Student: The target is the SpoVT-AbrB domain-containing protein from Paenibacillus: MLKELKIAIDKQQQVSVRTKDGEITVGLPKHSTDPERVKIYTPNEVVSVPLNEINHVMRIIGLPVK

The starting antibody Fv, numbered sequentially along its heavy (H:) and light (L:) chains, is: VH: QVQLQQSAAELARPGASVKMSCKASGYTFSIYNMHWVKQRPGQGLEWIGYIDIFDGKIEYNQNFKDKTTLTADKSSSTAYMQLNSLTSEDSAVYYCARLSKYSSSTYWGQGTLVTVSA VL: DIVLTQSPASLAVSLGQRATISCRASESLSKYGDNFLNWFQQTPGQPPKLLIYGASKLGSGVPARFSGSGSGTDFSLNIHPMEEDDTAMYFCQQSRSLPRTFGGGTKLEIK

Predicted structure:
């Protein structure tokens, strides 16, 4: 889980992040100043997701990055 | 831009079934959940459930588990909801929605009116 | 299920004044420093429109005269100054736990 997120940050790849309650956030992951969270850049906003809430991370190859 | 286009209003008799559609565009359909919400006239909103388009998993509100069937067709970017054994209590507007927990990215269809009358 | 209780059920506010709508949850909506409470506006014949998410974060394209506050179990939506276009139903909604649940709604009108 954290390994896929780290790879996506390093390779500037979009991810689909599924939280423990089944909710999905899609965007470009970047490091947060809070080490317990990750920032996900979507076309319209930057969202902050707690690492402890992440259940699954999928790297999305070929999805457009706006 | 994200758009959710729902099928036309339905008029049905008690005991029948209806199946409505929600066609998505402007985003990659297969990597988001699709939620469904019921609104009866003059009453509040009830969350029906969602279908995870990626893996097909469905989460139902217990109150709707035996009433509804959620499906999706990835190839047409369309989600479906079927209502079974209709009664007057099922007369409502039904919305599909792409909801979010951590962001403002929320999109609703225009709603499908279902009218159940004898 | 988490029950959301809105008050008042109906509210009339003069143009330019402040409207305040309350939402109380039967359980805490907090987790890891987030509060999973949204506010929606709905005009007749339209789907709900997101106003506030995360208790206090402004939705995309929403005017700054809308604001949200609160944490845990007690939340408020504030509209100041009240404008004619704000006549609508307002619903709180929690996304902390499944099933997602909505408050009963508040009808807001010009006095």
């Amino acid at each position: 889980m954290l390994k896929e997120l780290k790879i996506a940050i390093d390779k500037q790849q979009q991810v689909s992040v599924r939280t423990k309650d089944g909710e999905i956030t899609v965007g470009l992951p970047k490091h947060s100043t809070d080490p317990e969270r990750v920032k996900i850049y979507t076309p319209n906003e930057v969202v902050s997701v707690p690492l402890n809430e992440i259940n699954h991370v999928m790297r999305i190859i070929g999805l457009p990055v706006k | 831009q994200v758009q959710l286009q729902q099928s036309a209003a339905e008029l049905a008799r008690p005991g029948a079934s209806v199946k409505m559609s929600c066609k998505a565009s402007g985003y990659t359909f297969s990597i988001y959940n699709m939620h469904w919400v019921k609104q009866r006239p003059g009453q509040g909103l009830e969350w029906i459930g969602y279908i995870d388009i990626f893996d097909g998993k469905i989460e139902y509100n217990q109150n709707f588990k035996d009433k509804t069937t959620l499906t999706a067709d990835k190839s047409s970017s369309t989600a479906y909801m079927q209502l079974n054994s209709l009664t007057s209590e099922d007369s409502a507007v039904y919305y599909c929605a792409r909801l979010s927990k951590y962001s403002s990215s929320t999109y609703w269809g225009q709603g499908t009116l279902v009218t159940v009358s004898a | 299920d988490i029950v959301l209780t809105q008050s008042p059920a109906s509210l009339a506010v003069s143009l330019g004044q402040r409207a305040t709508i309350s939402c109380r949850a039967s359980e805490s909506l907090s987790k890891y420093g987030d509060n999973f409470l949204n506010w929606f506006q709905q005009t007749p014949g339209q789907p709900p429109k997101l106003l506030i998410y995360g208790a206090s974060k402004l939705g995309s394209g929403v005017p700054a005269r809308f604001s949200g506050s609160g944490s845990g179990t007690d939340f408020s939506l504030n509209i100041h100054p009240m404008e004619e276009d704000d006549t609508a139903m307002y619903f709180c909604q929690q996304s902390r736990s499944l099933p997602r649940t909505f408050g009963g709604g508040t009808k807001l009108e010009i006095k």

Tutor: Every structure and binding change here is computed from modelled interfaces, not measured.

Student: What does H:S104K+H:S105K do?

Tutor: Predicted binding is essentially unchanged. In CDR-H3, H:K104 keeps the backbone hydrogen bond to target E45 and trades serine's side-chain bond for one to target N44's backbone. H:K105 loses its backbone bond to E45, so gains and losses may cancel.

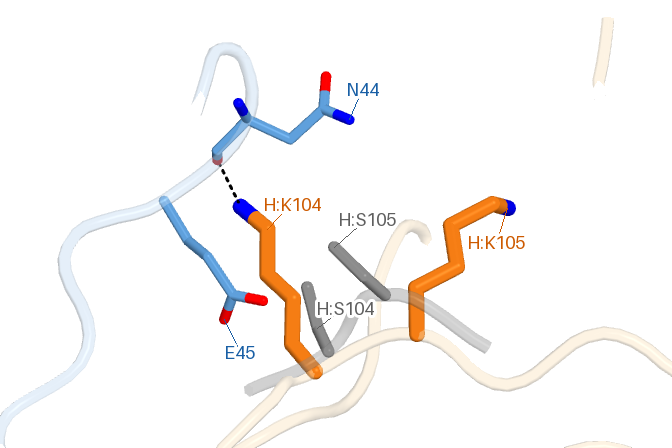
H:S104K+H:S105K beside target N44 and E45, with old side chains gray, new ones orange and target residues blue. Dashes in these pictures mark polar contacts in a single prediction; only those that persist from model to model count as bonds in the text.

Student: And H:S105M?

Tutor: It is predicted to diminish binding sharply. Serine's backbone bonds to target E45, but the methionine design has no reliable pose. Size alone is a poor explanation, since lysine is tolerated in the previous pair.

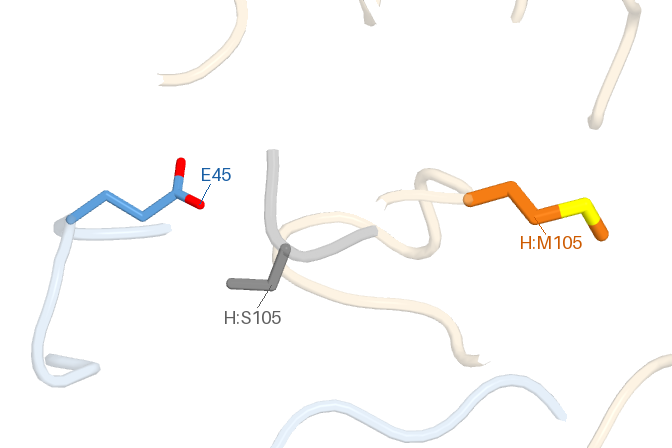
H:S105M laid onto the parent's pose, beside target E45.

Student: What about H:Y102T+L:Y32F?

Tutor: Predicted binding is greatly reduced. H:Y102 originally rests on target T19, V49 and P50, and L:Y32 on P50, N52 and E53. The new placement is uncertain, so neither replacement can be singled out.

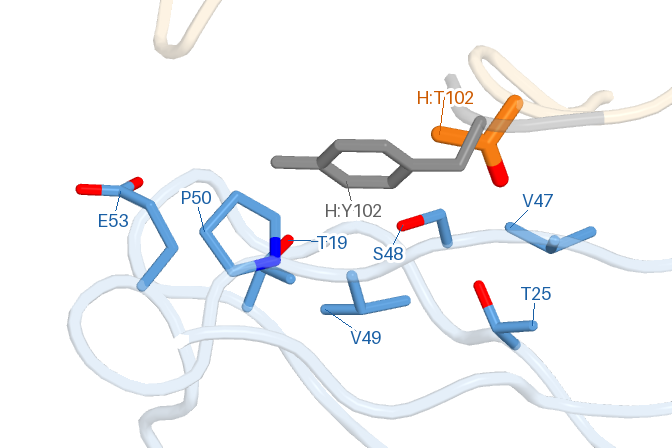
H:Y102T near target T19, V49 and P50.

Student: How does H:Y102H+L:D34R fare?

Tutor: It is expected to be a much weaker binder, with no dependable pose. Histidine offers less hydrophobic surface than tyrosine, and L:D34R puts a positive charge where aspartate pairs with target R37. Either could be responsible.

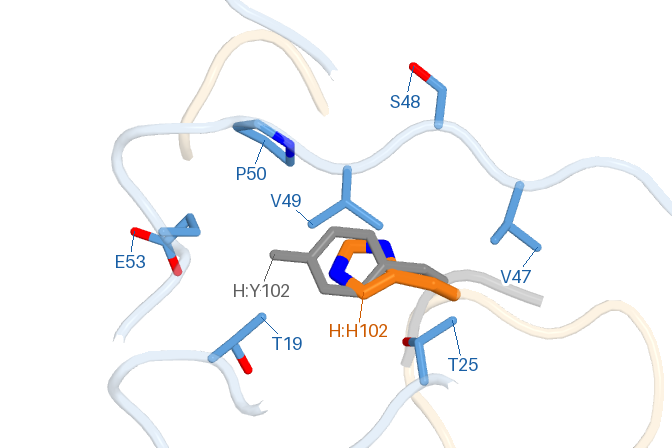
H:Y102H laid onto the parent's pose, near target T19, V49 and P50.

Student: And H:F54V, in CDR-H2?

Tutor: That is predicted to be harmless. Phenylalanine lies against target M58, while valine only grazes target R18, so the ring seems dispensable. The parent sequence stays.

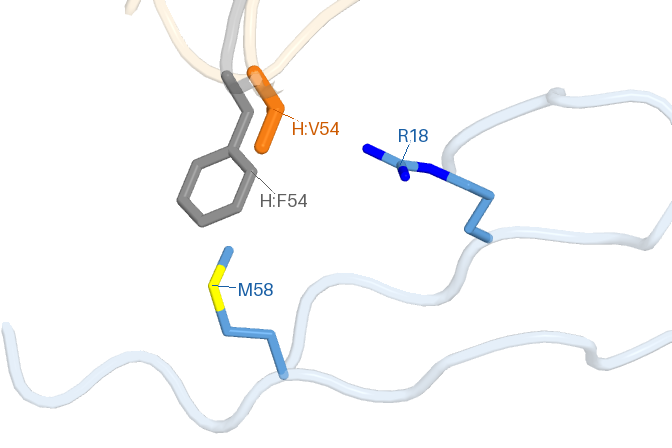
H:F54V with target R18 and M58.

Student: What happens with H:Y102Q+H:S103H?

Tutor: It is predicted to be very harmful, and the complex cannot be placed confidently. Glutamine removes the ring from the target's hydrophobic patch, while histidine adds bulk where serine meets target E45 and V47. Losing H:Y102 is a recurring suspect, though never isolated.

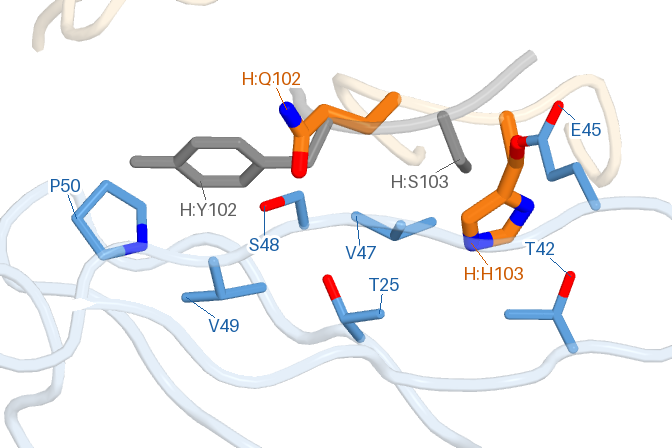
H:Y102Q+H:S103H near target E45, V47, V49 and P50.

Student: What about L:Y32S, in CDR-L1?

Tutor: It is predicted to boost binding greatly and becomes the parent sequence. Serine keeps the backbone bond to target R37 and the contact with P50, but exchanges packing on N52 and E53 for a hydrogen bond to E53. H:I31 also reaches target M58. A small residue may let the antibody settle better against this polar edge.

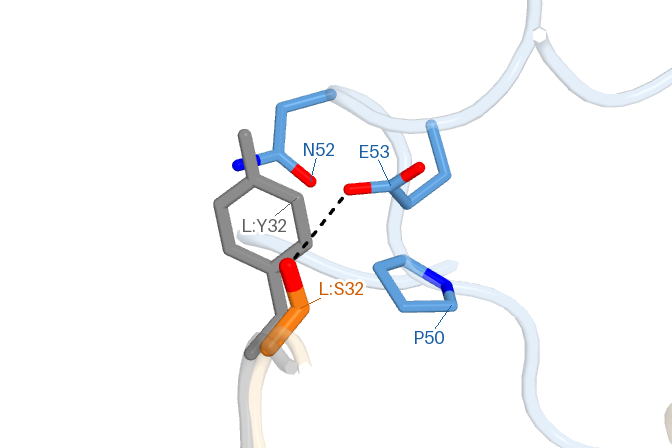
L:Y32S with target P50, N52 and E53.

Student: And L:R100L, in CDR-L3?

Tutor: Predicted binding is strongly reduced. Arginine forms a salt bridge with target E23, whereas leucine finds no lasting partner. The heavy chain gains hydrogen bonds to E23 but loses packing on target I24, V49 and M58. The charge pair probably anchors the interface.

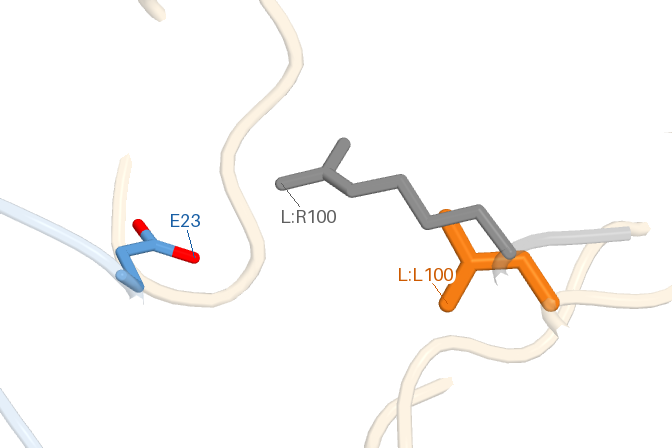
L:R100L beside target E23.

Student: What does H:S104R+L:D34E do?

Tutor: It is expected to reduce affinity substantially. L:E34 retains the salt bridge to target R37, and H:R104 swaps a side-chain bond to target E45 for one to N44's backbone. However, L:S32 loses its bond to R37, and L:Y53 its bond to E45. The longer side chains may displace their neighbours.

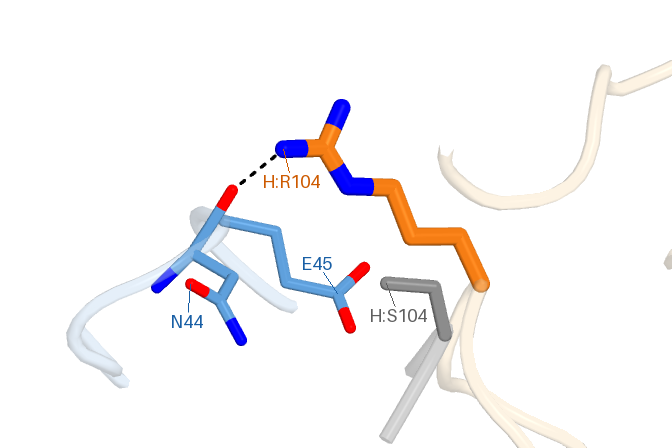
H:S104R with target N44 and E45.

Student: How about H:I31L+H:S105P?

Tutor: Predicted binding is improved, making this the parent sequence. In CDR-H1, leucine contacts target I60 instead of V26 and M58. Proline rests on target N44, where serine by now only brushes E45, and H:Y102 gains target V47. Proline may steady the loop, but the two replacements cannot be separated.

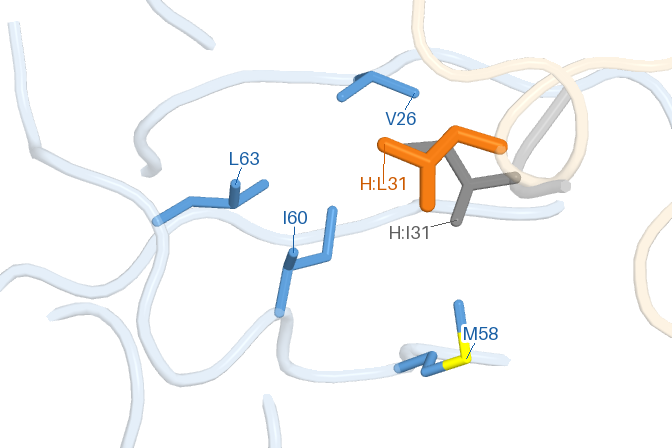
H:I31L near target V26, M58 and I60.

Student: And H:D52E+H:S104R?

Tutor: This design is expected to be a far weaker binder. H:E52 preserves the salt bridge to target R18, and H:R104 again trades serine's side-chain bond to target E45 for N44's backbone. H:Y102 loses target V47, and L:S32 its bond to E53. Arginine is suspect, although lysine's earlier tolerance argues against simple crowding.

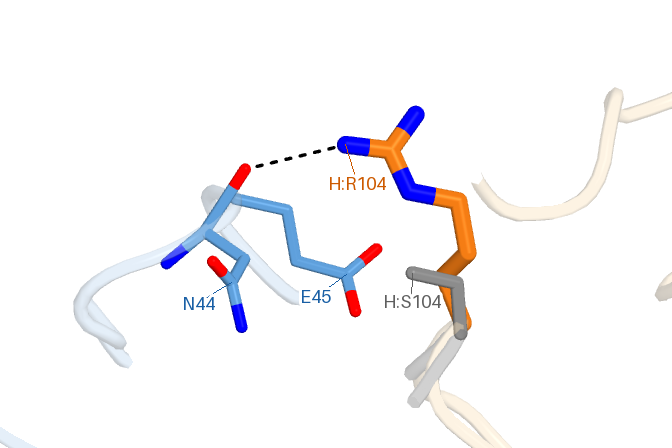
H:S104R beside target N44 and E45.

Student: What about H:D52E+L:R100P?

Tutor: It is predicted to diminish binding severely. The antibody sits differently: H:E52 pairs with target K39 instead of R18, and L:P100 only skims target N44, without the salt bridge to E23. Those original charge pairs may help set the orientation.

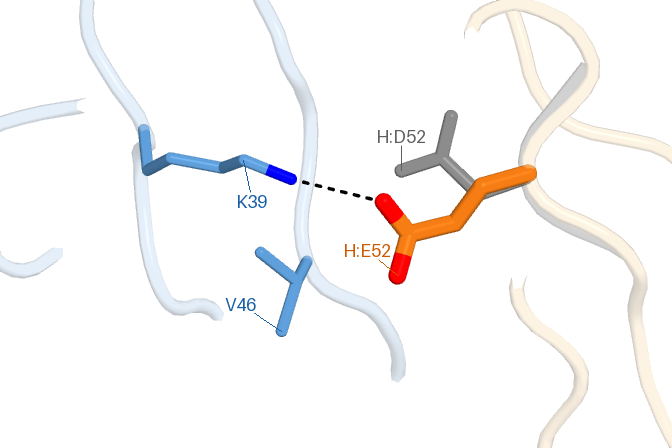
H:D52E with the old binder laid onto the new pose, near target K39 and V46.

Student: And H:D55N?

Tutor: Predicted binding is about the same, so the parent sequence stays. Aspartate has no consistent target contact and asparagine scarcely reaches target R18, suggesting this charge contributes little.

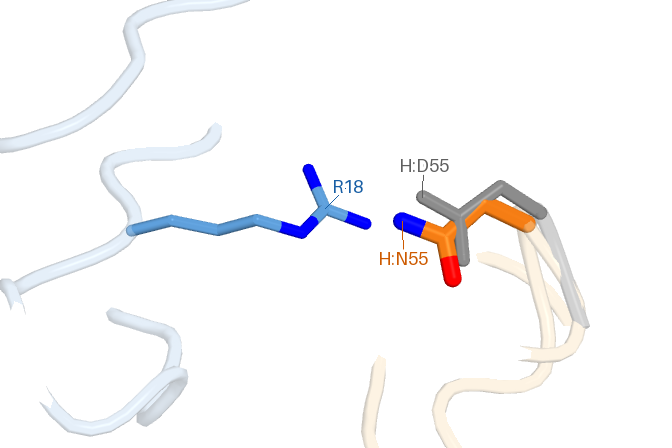
H:D55N near target R18.

Student: What does H:F54E do?

Tutor: It is predicted to be very harmful. Glutamate gives up the packing on target M58 and only grazes R18, without a salt bridge. Valine loses that packing harmlessly in an earlier parent, so the likelier problem is an unpaired charge near a hydrophobic surface.

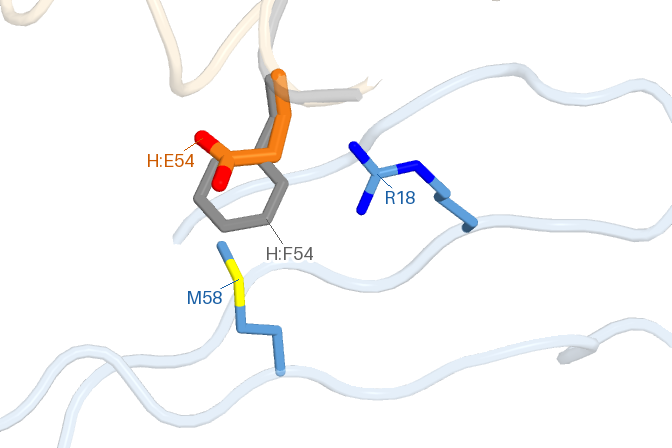
H:F54E with target R18 and M58.

Student: How does H:D55N+H:S104G fare?

Tutor: It is expected to enhance affinity and becomes the parent sequence. H:N55 again hardly meets target R18. Glycine drops serine's side-chain bond to target E45 but keeps the backbone bond; framework L:Y53 now packs against E45, while L:S32 loses its bond to E53. Since H:D55N alone is neutral, glycine probably drives the gain, perhaps by making room.

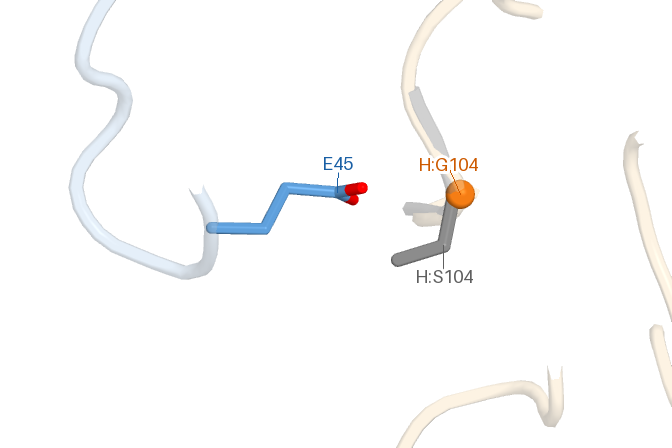
H:S104G beside target E45.

Student: And H:Y102D+H:G104Y?

Tutor: Predicted binding is greatly reduced. Of tyrosine's target partners T19, V47, V49 and P50, H:D102 keeps only V47. H:Y104 loses the backbone bond to target E45 and makes only glancing contacts. Both plausibly hurt, one by putting charge on a hydrophobic patch, the other by disturbing the loop.

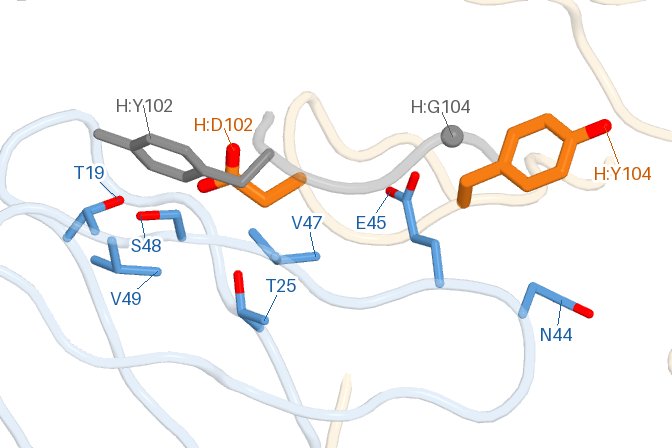
H:Y102D+H:G104Y near target T19, E45, V47 and V49.

Student: What about H:L31V+H:S103T?

Tutor: It is predicted to be harmless, with no gain to carry forward. Valine keeps target I60 and adds V26, and threonine sits more firmly on E45 and V47. H:Y102 loses target T19 and H:P105 loses N44, perhaps offsetting this.

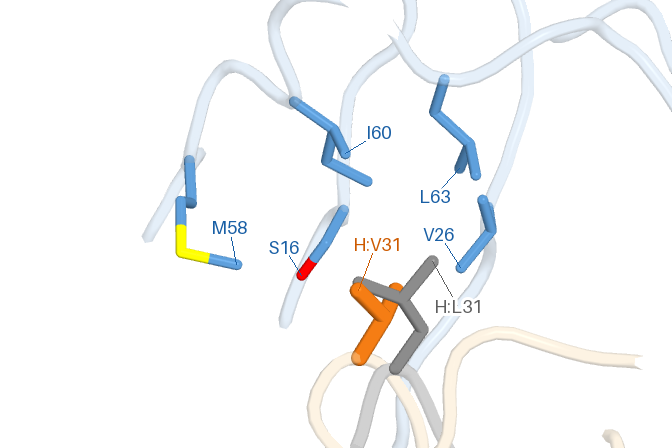
H:L31V near target V26, M58 and I60.

Student: Which design is best overall?

Tutor: The one carrying H:I31L+H:D55N+H:S104G+H:S105P+L:Y32S. It has a confidently modelled interface and is expected to be a much stronger binder than the start.

Its sequence is: VH: QVQLQQSAAELARPGASVKMSCKASGYTFSLYNMHWVKQRPGQGLEWIGYIDIFNGKIEYNQNFKDKTTLTADKSSSTAYMQLNSLTSEDSAVYYCARLSKYSGPTYWGQGTLVTVSA VL: DIVLTQSPASLAVSLGQRATISCRASESLSKSGDNFLNWFQQTPGQPPKLLIYGASKLGSGVPARFSGSGSGTDFSLNIHPMEEDDTAMYFCQQSRSLPRTFGGGTKLEIK

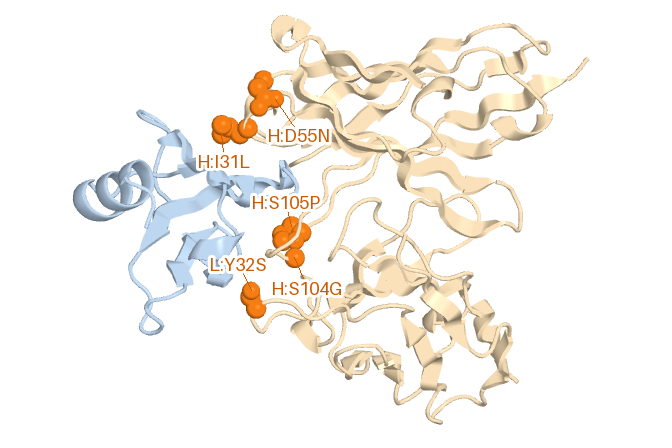
The whole final complex, with the target pale blue, the binder pale orange and side chains that differ from the start as orange spheres.

Student: What does this target want from a binder?

Tutor: The predictions favor a hydrophobic centre with matched charges around it. H:Y102 covers target T19, V47, V49 and P50. L:R100 pairs with target E23, H:K101 with D21, L:K31 with E53, H:D52 with R18 and L:D34 with R37, though only the first pair is probed alone.

They also favor small residues where the binder's backbone makes the hydrogen bond: serine at L:32 for target R37, and glycine at H:104 for target E45, followed by proline at H:105. Aliphatic residues suit H:31, and either phenylalanine or valine suits H:54.

They argue against losing L:R100, glutamate at H:54 and methionine at H:105. With less certainty, because these come only in pairs, they discourage replacing H:Y102, altering the aspartates at H:52 and L:34, and putting arginine or tyrosine at H:104.